How does a small antibody domain grip a surface that is greasy and charged at once? That is the problem posed by the SprT-like domain-containing protein from Prevotella amnii, or at least the stretch of it studied here. Its helices offer Ile19, Ile99, Leu103, Val106 and Val107, which favor oily partners. Among them stand Lys88, Lys98 and Arg110, all positively charged, while a nearby loop presents the acidic Asp21. A binder has to cover the oily parts without leaving the charges unanswered.

Keep one caution in mind: the structures here are computed, and so are the verdicts on binding, which come from a model judging predicted interfaces and not from any experiment.

Here is the target: MIASVSYIEESFKKYNHQIFDDCLPIPVIKLSRAKTRLGQMAYKRKVRLGHIEYYDFRISISTAYDLLQDALDDVIIHEMIHYYIAYKGIRDSSAHGKIFRSLMSVVNTRHGRHVSVSVKQRNLKEMVEP

The binder is a nanobody, and both chains are numbered straight along the sequence as shown, not by an antibody scheme. We begin with this one: QVQLQESGGGLVQAGGSLRLSCAASGSIIFIPDTGWYRQAPGKQRELLASIKVFGRTNYADSVKDRFTISRDNAKNTVYLQINSLKPEDTAVYYCNSGAFDPDGSTSDYWGQGTQVTVSS

Co-folded model of the target and the binder:
């Protein structure tokens, strides 16, 4: 399966309901051609009235590979975890810090997912359509 | 040593309010699923309220109109607001949280409790 905006949006809505208790607004969904980064979550921040505001959330998914559906969905969910952390204003020790890894563990354990921190070349081979 | 610490208990007159806090100490930097319980002398511990990792809440029927559970992820703290207190709310209040280790295992943590005493 090659990612499309409509598929990512439908998957986002499904997993937002099933995993994230419907707490995430639909972000701007984009496609990329990146070969090493399968997904990305981006946002902007500004200082307003003494508070930091996070806005313009975007999730981008690569179209460089024909992924197994479960592998593509795990990439989308990975970016949704980043989105949750940023949207809620949570400070983590790094992009894949203790909070990210704890949430990833909850998602994998409770919802039978295989979200990972990174994709190595051998793991990518297992993620693509034969 | 990792511990959950309850605070905010005390003596209060009937009709009053308290805000109980459950804060992680030590190496815990995130409290995923958290429940508030109470135990009065001679009674079994009862679940009052819970909050799931992503924010879904549940309440016991006996308290759903008076108690509110909430989470502040920035402070790694879960609160229980307890309003319109009655003498029968007198108990030790405990928080419980399932913290996840980096290997994906779950550890079940309890605080030591905070006493709530409601006088008439």
């Amino acid at each position: 399966m090659i990612a499309s905006v409509s598929y990512i949006e439908e998957s986002f809505k499904k997993y937002n309901h099933q995993i994230f208790d419907d707490c995430l607004p639909i972000p701007v969904i984009k496609l990329s051609r990146a070969k090493t980064r399968l997904g990305q979550m981006a946002y902007k921040r500004k200082v307003r009235l003494g508070h930091i505001e996070y806005y313009d959330f975007r999730i981008s998914i690569s179209t460089a590979y024909d992924l197994l559906q479960d592998a593509l969905d795990d990439v989308i969910i990975h970016e949704m975890i980043h989105y949750y952390i940023a949207y809620k204003g949570i400070r983590d020790s790094s992009a894949h810090g203790k909070i990210f890894r704890s949430l990833m563990s909850v998602v994998n354990t409770r919802h039978g997912r295989h979200v990972s921190v990174s994709v190595k070349q051998r793991n990518l081979k297992e993620m693509v359509e034969p | 040593q990792v511990q959950l610490q309850e605070s905010g208990g005390g003596l209060v007159q009937a009709g009053g309010s308290l805000r109980l806090s459950c804060a992680a100490s030590g190496s815990i930097i995130f409290i995923p699923d958290t429940g508030w319980y109470r135990q009065a002398p001679g009674k079994q511990r009862e679940l009052l309220a819970s909050i799931k990792v992503f924010g879904r809440t549940n309440y016991a029927d006996s308290v759903k109109d008076r108690f509110t559970i909430s989470r502040d992820n920035a402070k790694n703290t879960v609160y229980l607001q307890i309003n319109s207190l009655k003498p029968e709310d007198t108990a030790v209040y405990y928080c419980n949280s399932g913290a996840f280790d980096p290997d994906g295992s779950t550890s079940d943590y309890w605080g030591q409790g905070t006493q709530v005493t409601v006088s008439s």

In its modelled complex, the first loop brings Ile29, Phe30 and Asp33 to the target, the second brings Phe54 and Arg56, and the third brings Phe100. The framework residue Asn73 lies against the target's Ile90. Let us change residues and ask, each time, what happens.

Take the charge in the first loop. What is the effect of p.Asp33Lys on predicted binding to the target? In the starting design, the binder's Asp33 forms a salt bridge with the target's Arg110. Predicted binding suffers, and by a wide margin, so the starting design remains the current lead. The model finds no placement it trusts for Lys33. The likely reason is charge: lysine and Arg110 are both positive, so an attraction gives way to a repulsion.

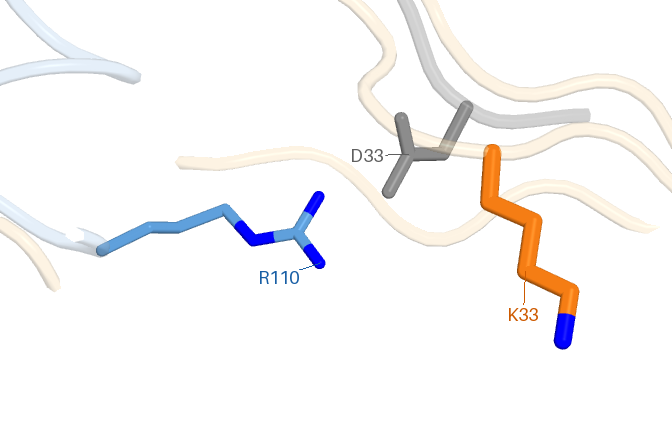
Close-up of p.Asp33Lys with the target's Arg110, the old side chain in gray, the new one in orange and the target residue in blue. The close-ups each come from a single predicted structure, whose polar contacts are dashed; only those that persist from model to model count as bonds in the text.

If the binder carried p.Ile28Val/p.Val53Leu, would its predicted binding get stronger? Ile28, in the first loop, has no steady contact with the target. Val53, in the second, only grazes Tyr84, Leu103, Val106 and Arg110. No, the model expects it to weaken instead, and the current lead stands. Neither new side chain is placed with confidence, so the contacts do not explain the loss, and with two mutations made together we cannot say which is to blame.

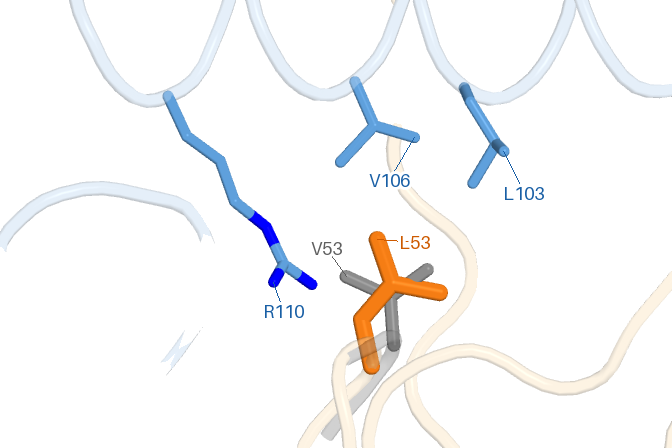
Close-up of p.Val53Leu, from the candidate p.Ile28Val/p.Val53Leu, with the target's Leu103, Val106 and Arg110.

Now the third loop. Does the p.Phe100Lys/p.Pro102Asp variant still hold onto the target as well as before? Phe100 rests against the target's Val106, while Pro102 makes no lasting contact. No, it is expected to hold on far less well, and the lead is unchanged. The model cannot settle where Lys100 and Asp102 go. Giving up an oily contact with Val106 may be part of the cost, but the two mutations are not separated here.

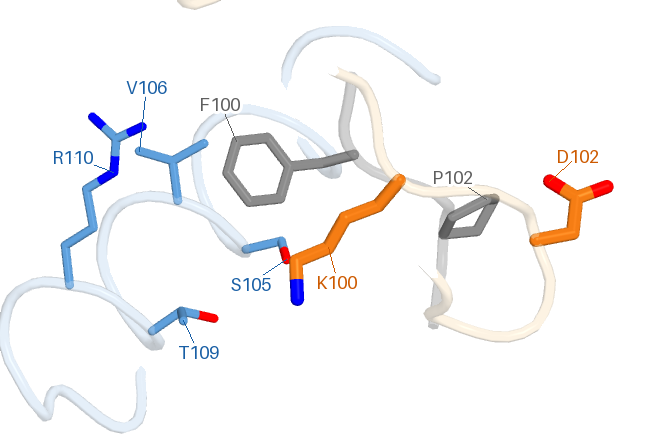
Close-up of p.Phe100Lys/p.Pro102Asp with the target's Ser105, Val106, Thr109 and Arg110.

What does p.Val53Leu do to predicted binding when it is made alone? We have met Val53 already: it only brushes Tyr84, Leu103, Val106 and Arg110. Predicted binding suffers badly, and the lead stays as it was. Leu53 has no reliable placement. Leucine is just as oily as valine and only slightly larger, so nothing in the contacts accounts for so large a drop. The prediction does suggest that this mutation is costly by itself in this design.

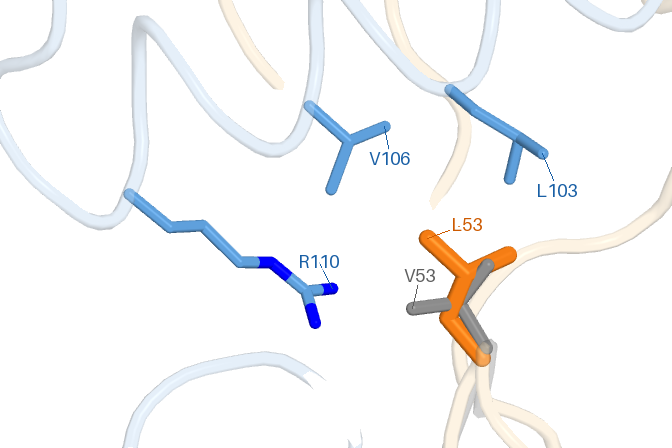
Close-up of p.Val53Leu with the target's Leu103, Val106 and Arg110.

Suppose the binder carried p.Phe100Glu: would its predicted hold get stronger? Phe100 is the residue that covers Val106. No, the model expects it to weaken greatly, and the current lead survives. Glu100 is not placed with any certainty. A charged side chain is a poor substitute for an aromatic ring against an oily valine, which probably accounts for some of the loss.

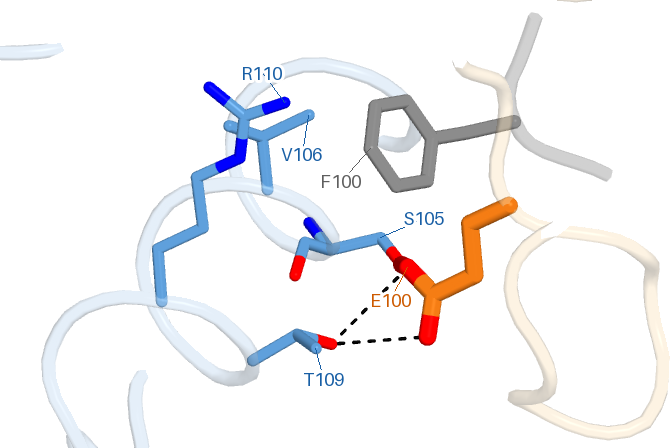
Close-up of p.Phe100Glu with the target's Ser105, Val106, Thr109 and Arg110.

Does the p.Phe54Tyr variant hold on as well as its parent? Phe54, in the second loop, is surrounded by the target's Ile19, Phe20, Asp21, Tyr84, Leu103 and Val107. Tyrosine is the same ring with a hydroxyl added. No, it is predicted to hold on much less well, and the lead does not change. The model offers no dependable position for Tyr54. Perhaps this mostly oily pocket has no good place for the extra polar group.

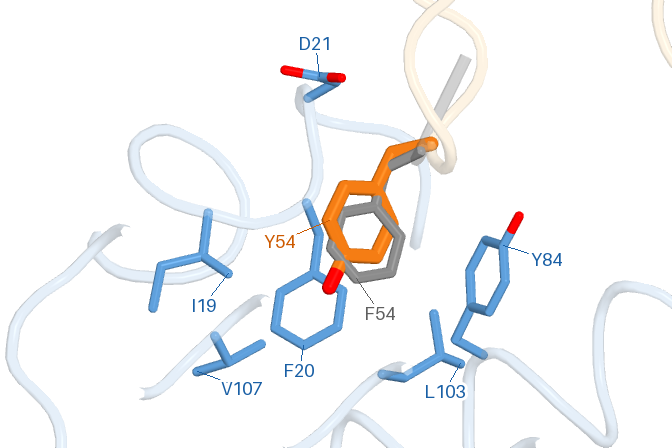
Close-up of p.Phe54Tyr, the variant laid onto the earlier design's pose, with the target's Ile19, Phe20, Asp21, Tyr84, Leu103 and Val107.

How does p.Ile29Val affect predicted binding? Ile29, in the first loop, lies against the target's Ile99. Predicted binding is essentially unaltered, so the mutation is not carried forward. Val29 now skims Ser102 instead, and the neighboring Phe30 loses its contact with Ile99. Valine is a slightly shorter version of the same oily side chain, which may be why so little changes overall.

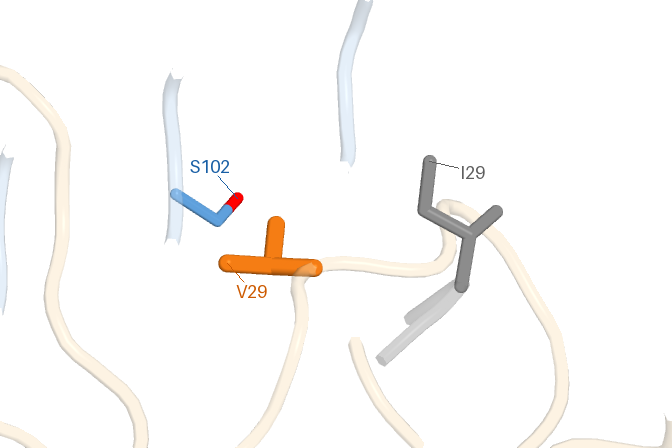
Close-up of p.Ile29Val, the old binder laid onto the new pose, with the target's Ser102.

With p.Val53Phe in place, would the model see a tighter grip? The valine makes only glancing contact with Tyr84, Leu103, Val106 and Arg110, so there might seem to be room for a ring. No, it is predicted to grip far more weakly, and the lead is kept. Phe53 finds no convincing place in the model. Its bulk may be hard to accommodate, though without a reliable position that is only a guess.

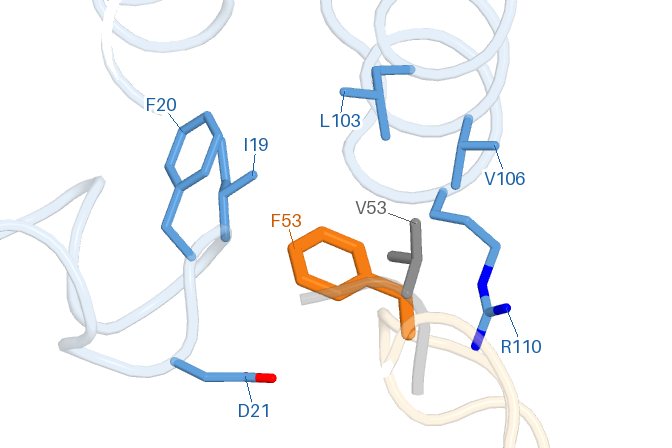
Close-up of p.Val53Phe with the target's Ile19, Phe20, Asp21, Leu103, Val106 and Arg110.

Does the p.Gly55Ser candidate keep its hold on the target? Gly55 sits between Phe54 and Arg56 and just touches the target's Asp21. No, the prediction is a weaker hold, and the lead stays. Yet Ser55 gains a hydrogen bond to Tyr84. Elsewhere, Phe30 loses Ile99, Phe54 loses Asp21, and Arg56 loses its backbone hydrogen bond to Asp21. One new bond probably does not repay what its neighbors give up.

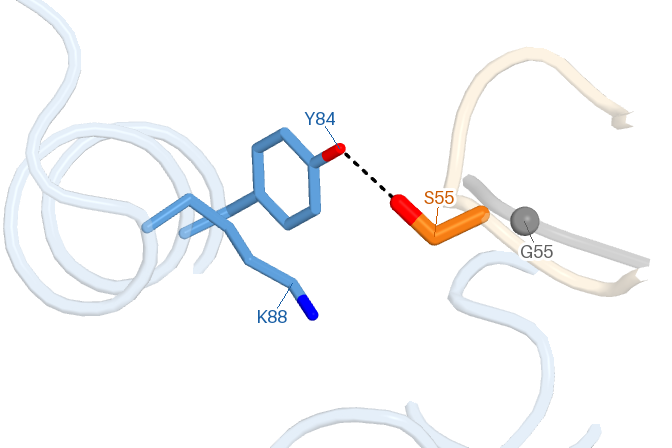
Close-up of p.Gly55Ser with the target's Tyr84 and Lys88.

What becomes of predicted binding with p.Phe54Arg? The phenylalanine, remember, lies among Ile19, Phe20, Asp21, Tyr84, Leu103 and Val107. Predicted binding suffers severely, and the lead is untouched. No trustworthy position emerges for Arg54. Asp21 might have welcomed a positive charge, but most of the surroundings are oily, and burying a charge there is likely to be expensive.

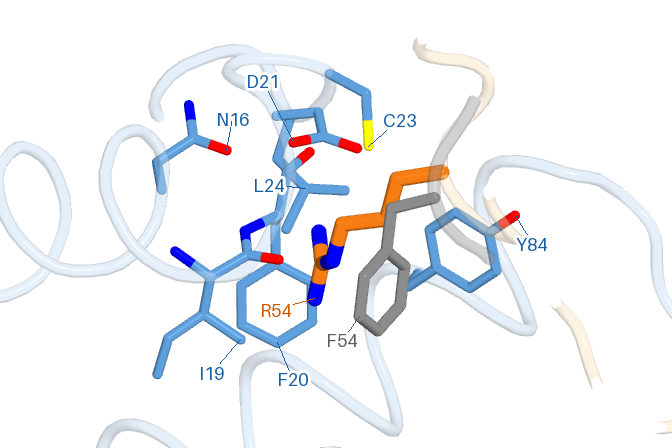
Close-up of p.Phe54Arg, the variant laid onto the earlier design's pose, with the target's Asn16, Ile19, Phe20, Asp21, Cys23, Leu24 and Tyr84.

If the same position carried p.Phe54Val, oily but small, would predicted binding get stronger? The old ring touches all six of those target residues. No, it is expected to weaken sharply, and the lead holds. Val54 is not confidently placed either. Valine keeps the oiliness and loses the size, so it probably cannot fill the space that the ring occupies.

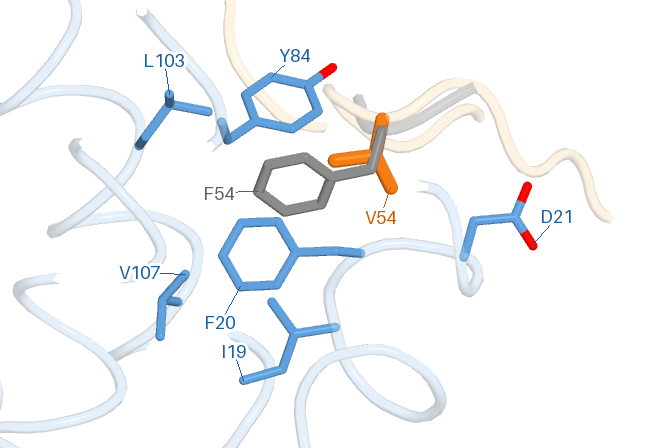
Close-up of p.Phe54Val with the target's Ile19, Phe20, Asp21, Tyr84, Leu103 and Val107.

Does the p.Phe30Arg variant hold on as well as before? Phe30, in the first loop, leans on the target's Ile99 and Leu103. No, it is predicted to hold on less well, and the lead remains. Where Arg30 would sit is unclear. A positive charge is an unlikely partner for two oily side chains, which may explain the loss.

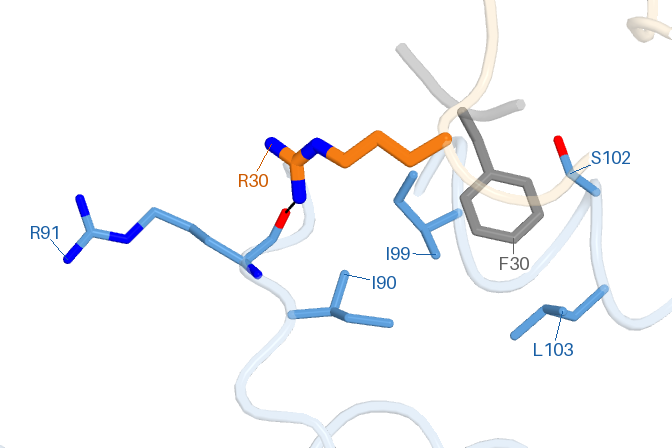
Close-up of p.Phe30Arg with the target's Ile90, Arg91, Ile99, Ser102 and Leu103.

What does p.Pro32Leu do to predicted binding? Pro32 lies in the first loop, beside Asp33, and has no steady contact with the target. Predicted binding improves, and by a large margin, so this candidate becomes the current lead. Leu32 now rests against Val106. An oily side chain meeting an oily residue is a plausible source of the gain.

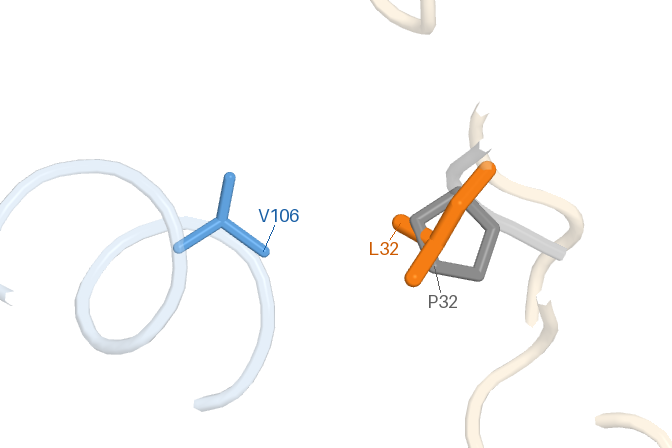
Close-up of p.Pro32Leu with the target's Val106.

Starting now from the Leu32 design, would p.Phe30Leu/p.Val53Leu make predicted binding stronger? In this lead, Phe30 touches Ile90, Ile99 and Leu103, and the backbone of Val53 hydrogen-bonds to Tyr84. Yes, it is predicted to get stronger, and the pair is carried forward. Leu30 keeps only Leu103, but Leu53 covers Leu103 and Val106. Arg56 also gains a salt bridge with Asp21, and Ala74 a contact with Ile90. The extra oily cover from Leu53 may help, yet the credit belongs to the pair, since neither mutation was tried alone in this lead.

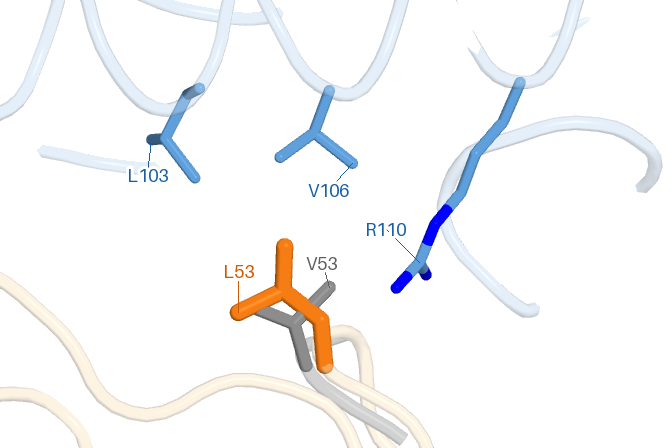
Close-up of p.Val53Leu, from the candidate p.Phe30Leu/p.Val53Leu, with the target's Leu103, Val106 and Arg110.

Does p.Ile29Val, tried again in this new setting, hold on as well as its parent? Ile29 now lies against the target's Lys98. Yes, just about as well, by prediction, so the lead keeps its isoleucine. Val29 touches Lys98 too. The two side chains are alike in character, which is probably why the model again treats them as nearly interchangeable.

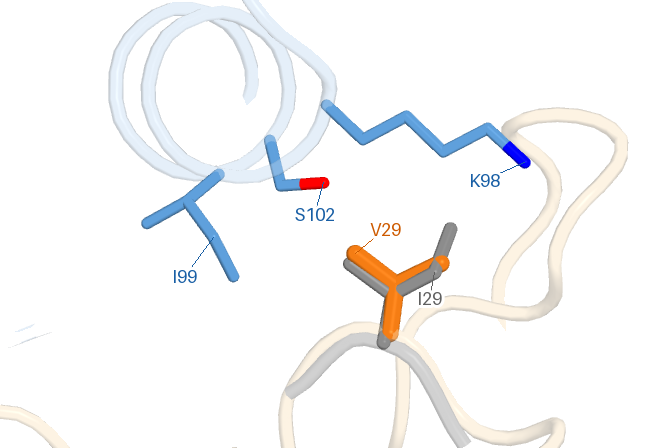
Close-up of p.Ile29Val with the target's Lys98, Ile99 and Ser102.

How does p.Gly55Asp/p.Arg56Ala change predicted binding? Gly55 grazes Asp21, while Arg56 meets the same Asp21 with a salt bridge, a backbone hydrogen bond and close packing. Predicted binding suffers heavily, and the lead is retained. Asp55 does form a salt bridge with Lys88, and the backbone of Leu53 gains a hydrogen bond to Tyr84. But Ala56 only lies against Asp21, and Ala74 loses Ile90. Losing the charge pair with Asp21 probably hurts, though the two mutations cannot be told apart.

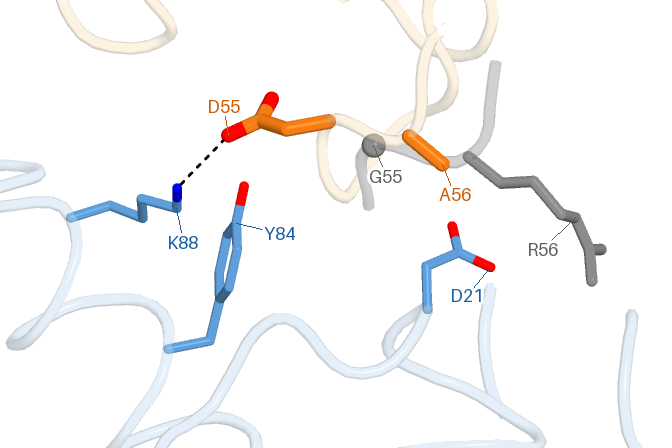
Close-up of p.Gly55Asp/p.Arg56Ala with the target's Asp21, Tyr84 and Lys88.

If the binder carried p.Ile29Thr, would the model expect a stronger hold? Ile29 is still resting on Lys98. No, it is predicted to weaken, and the lead stays. Thr29 touches Lys98 and Ile99, so lost contact is not the explanation. Threonine is close to valine in size but more polar, and valine was tolerated here, so polarity is the likelier culprit.

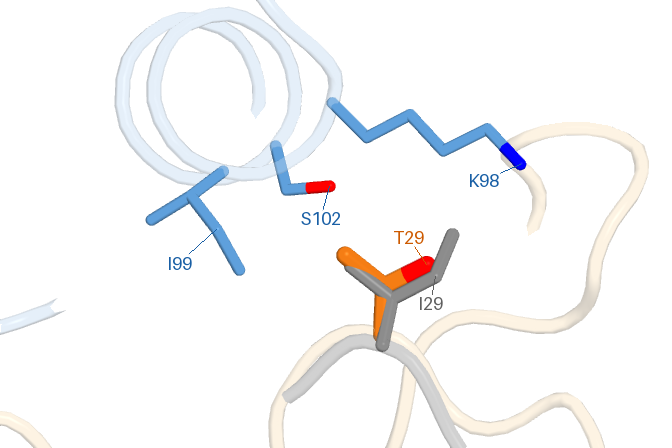
Close-up of p.Ile29Thr with the target's Lys98, Ile99 and Ser102.

Does the p.Phe100Lys variant, without any change at Pro102, hold on as well as the current lead? Phe100 here lies against Ser102 and Val106. Yes, and better, according to the model, so it becomes the new lead. Lys100 stays against Ser102 and gains a hydrogen bond to Ser105, while Leu32 takes up contact with Val106. Perhaps the ring is less needed once leucines cover that valine, leaving lysine free to meet the polar serines.

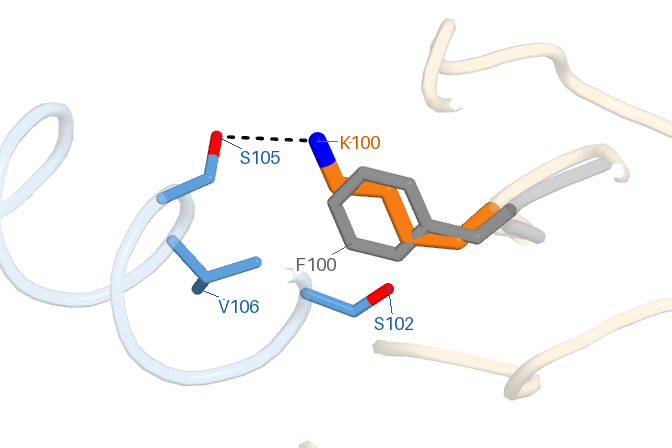
Close-up of p.Phe100Lys with the target's Ser102, Ser105 and Val106.

That leaves the current lead as the best design overall. It differs from the start by p.Phe30Leu/p.Pro32Leu/p.Val53Leu/p.Phe100Lys, and its binding is predicted to be far stronger. Its sequence is: QVQLQESGGGLVQAGGSLRLSCAASGSIILILDTGWYRQAPGKQRELLASIKLFGRTNYADSVKDRFTISRDNAKNTVYLQINSLKPEDTAVYYCNSGAKDPDGSTSDYWGQGTQVTVSS

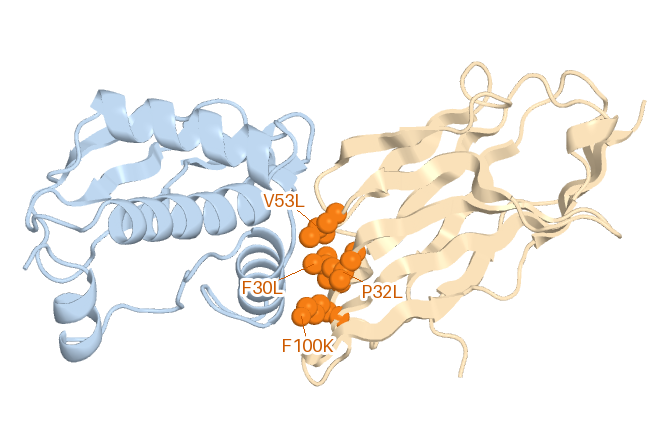
The whole final complex, with the target in pale blue, the binder in pale orange, and the side chains that differ from the start as orange spheres.

So what does this target want from a binder? The predictions favor, above all, a phenylalanine at position 54, in the pocket lined by Ile19, Phe20, Tyr84, Leu103 and Val107: a polar ring, a charged chain and a smaller oily one are all predicted to cost dearly. They favor a negative charge at 33 to answer Arg110, and seem to favor a positive one at 56 to answer Asp21, although Arg56 was never changed alone. Gly55, between Phe54 and Arg56, is best left alone, with the doubt that one of its two replacements came with the loss of Arg56.

Around Leu103 and Val106, the predictions favor oily side chains of moderate size. Leu32 earns that advice by itself; Leu30 and Leu53 earn it only as a pair, and only after Leu32 is present, since Leu53 was costly in the starting design. Arginine at 30 and phenylalanine at 53 are best avoided, though both were tried only in the starting design. Position 29 accepts isoleucine or valine but not the more polar threonine.

Position 100 teaches the most caution. Lysine fares poorly there beside Asp102 in the starting design, yet well alone once the leucines are in place. A mutation is judged together with its surroundings, so one that fails early may deserve another look after the interface has changed.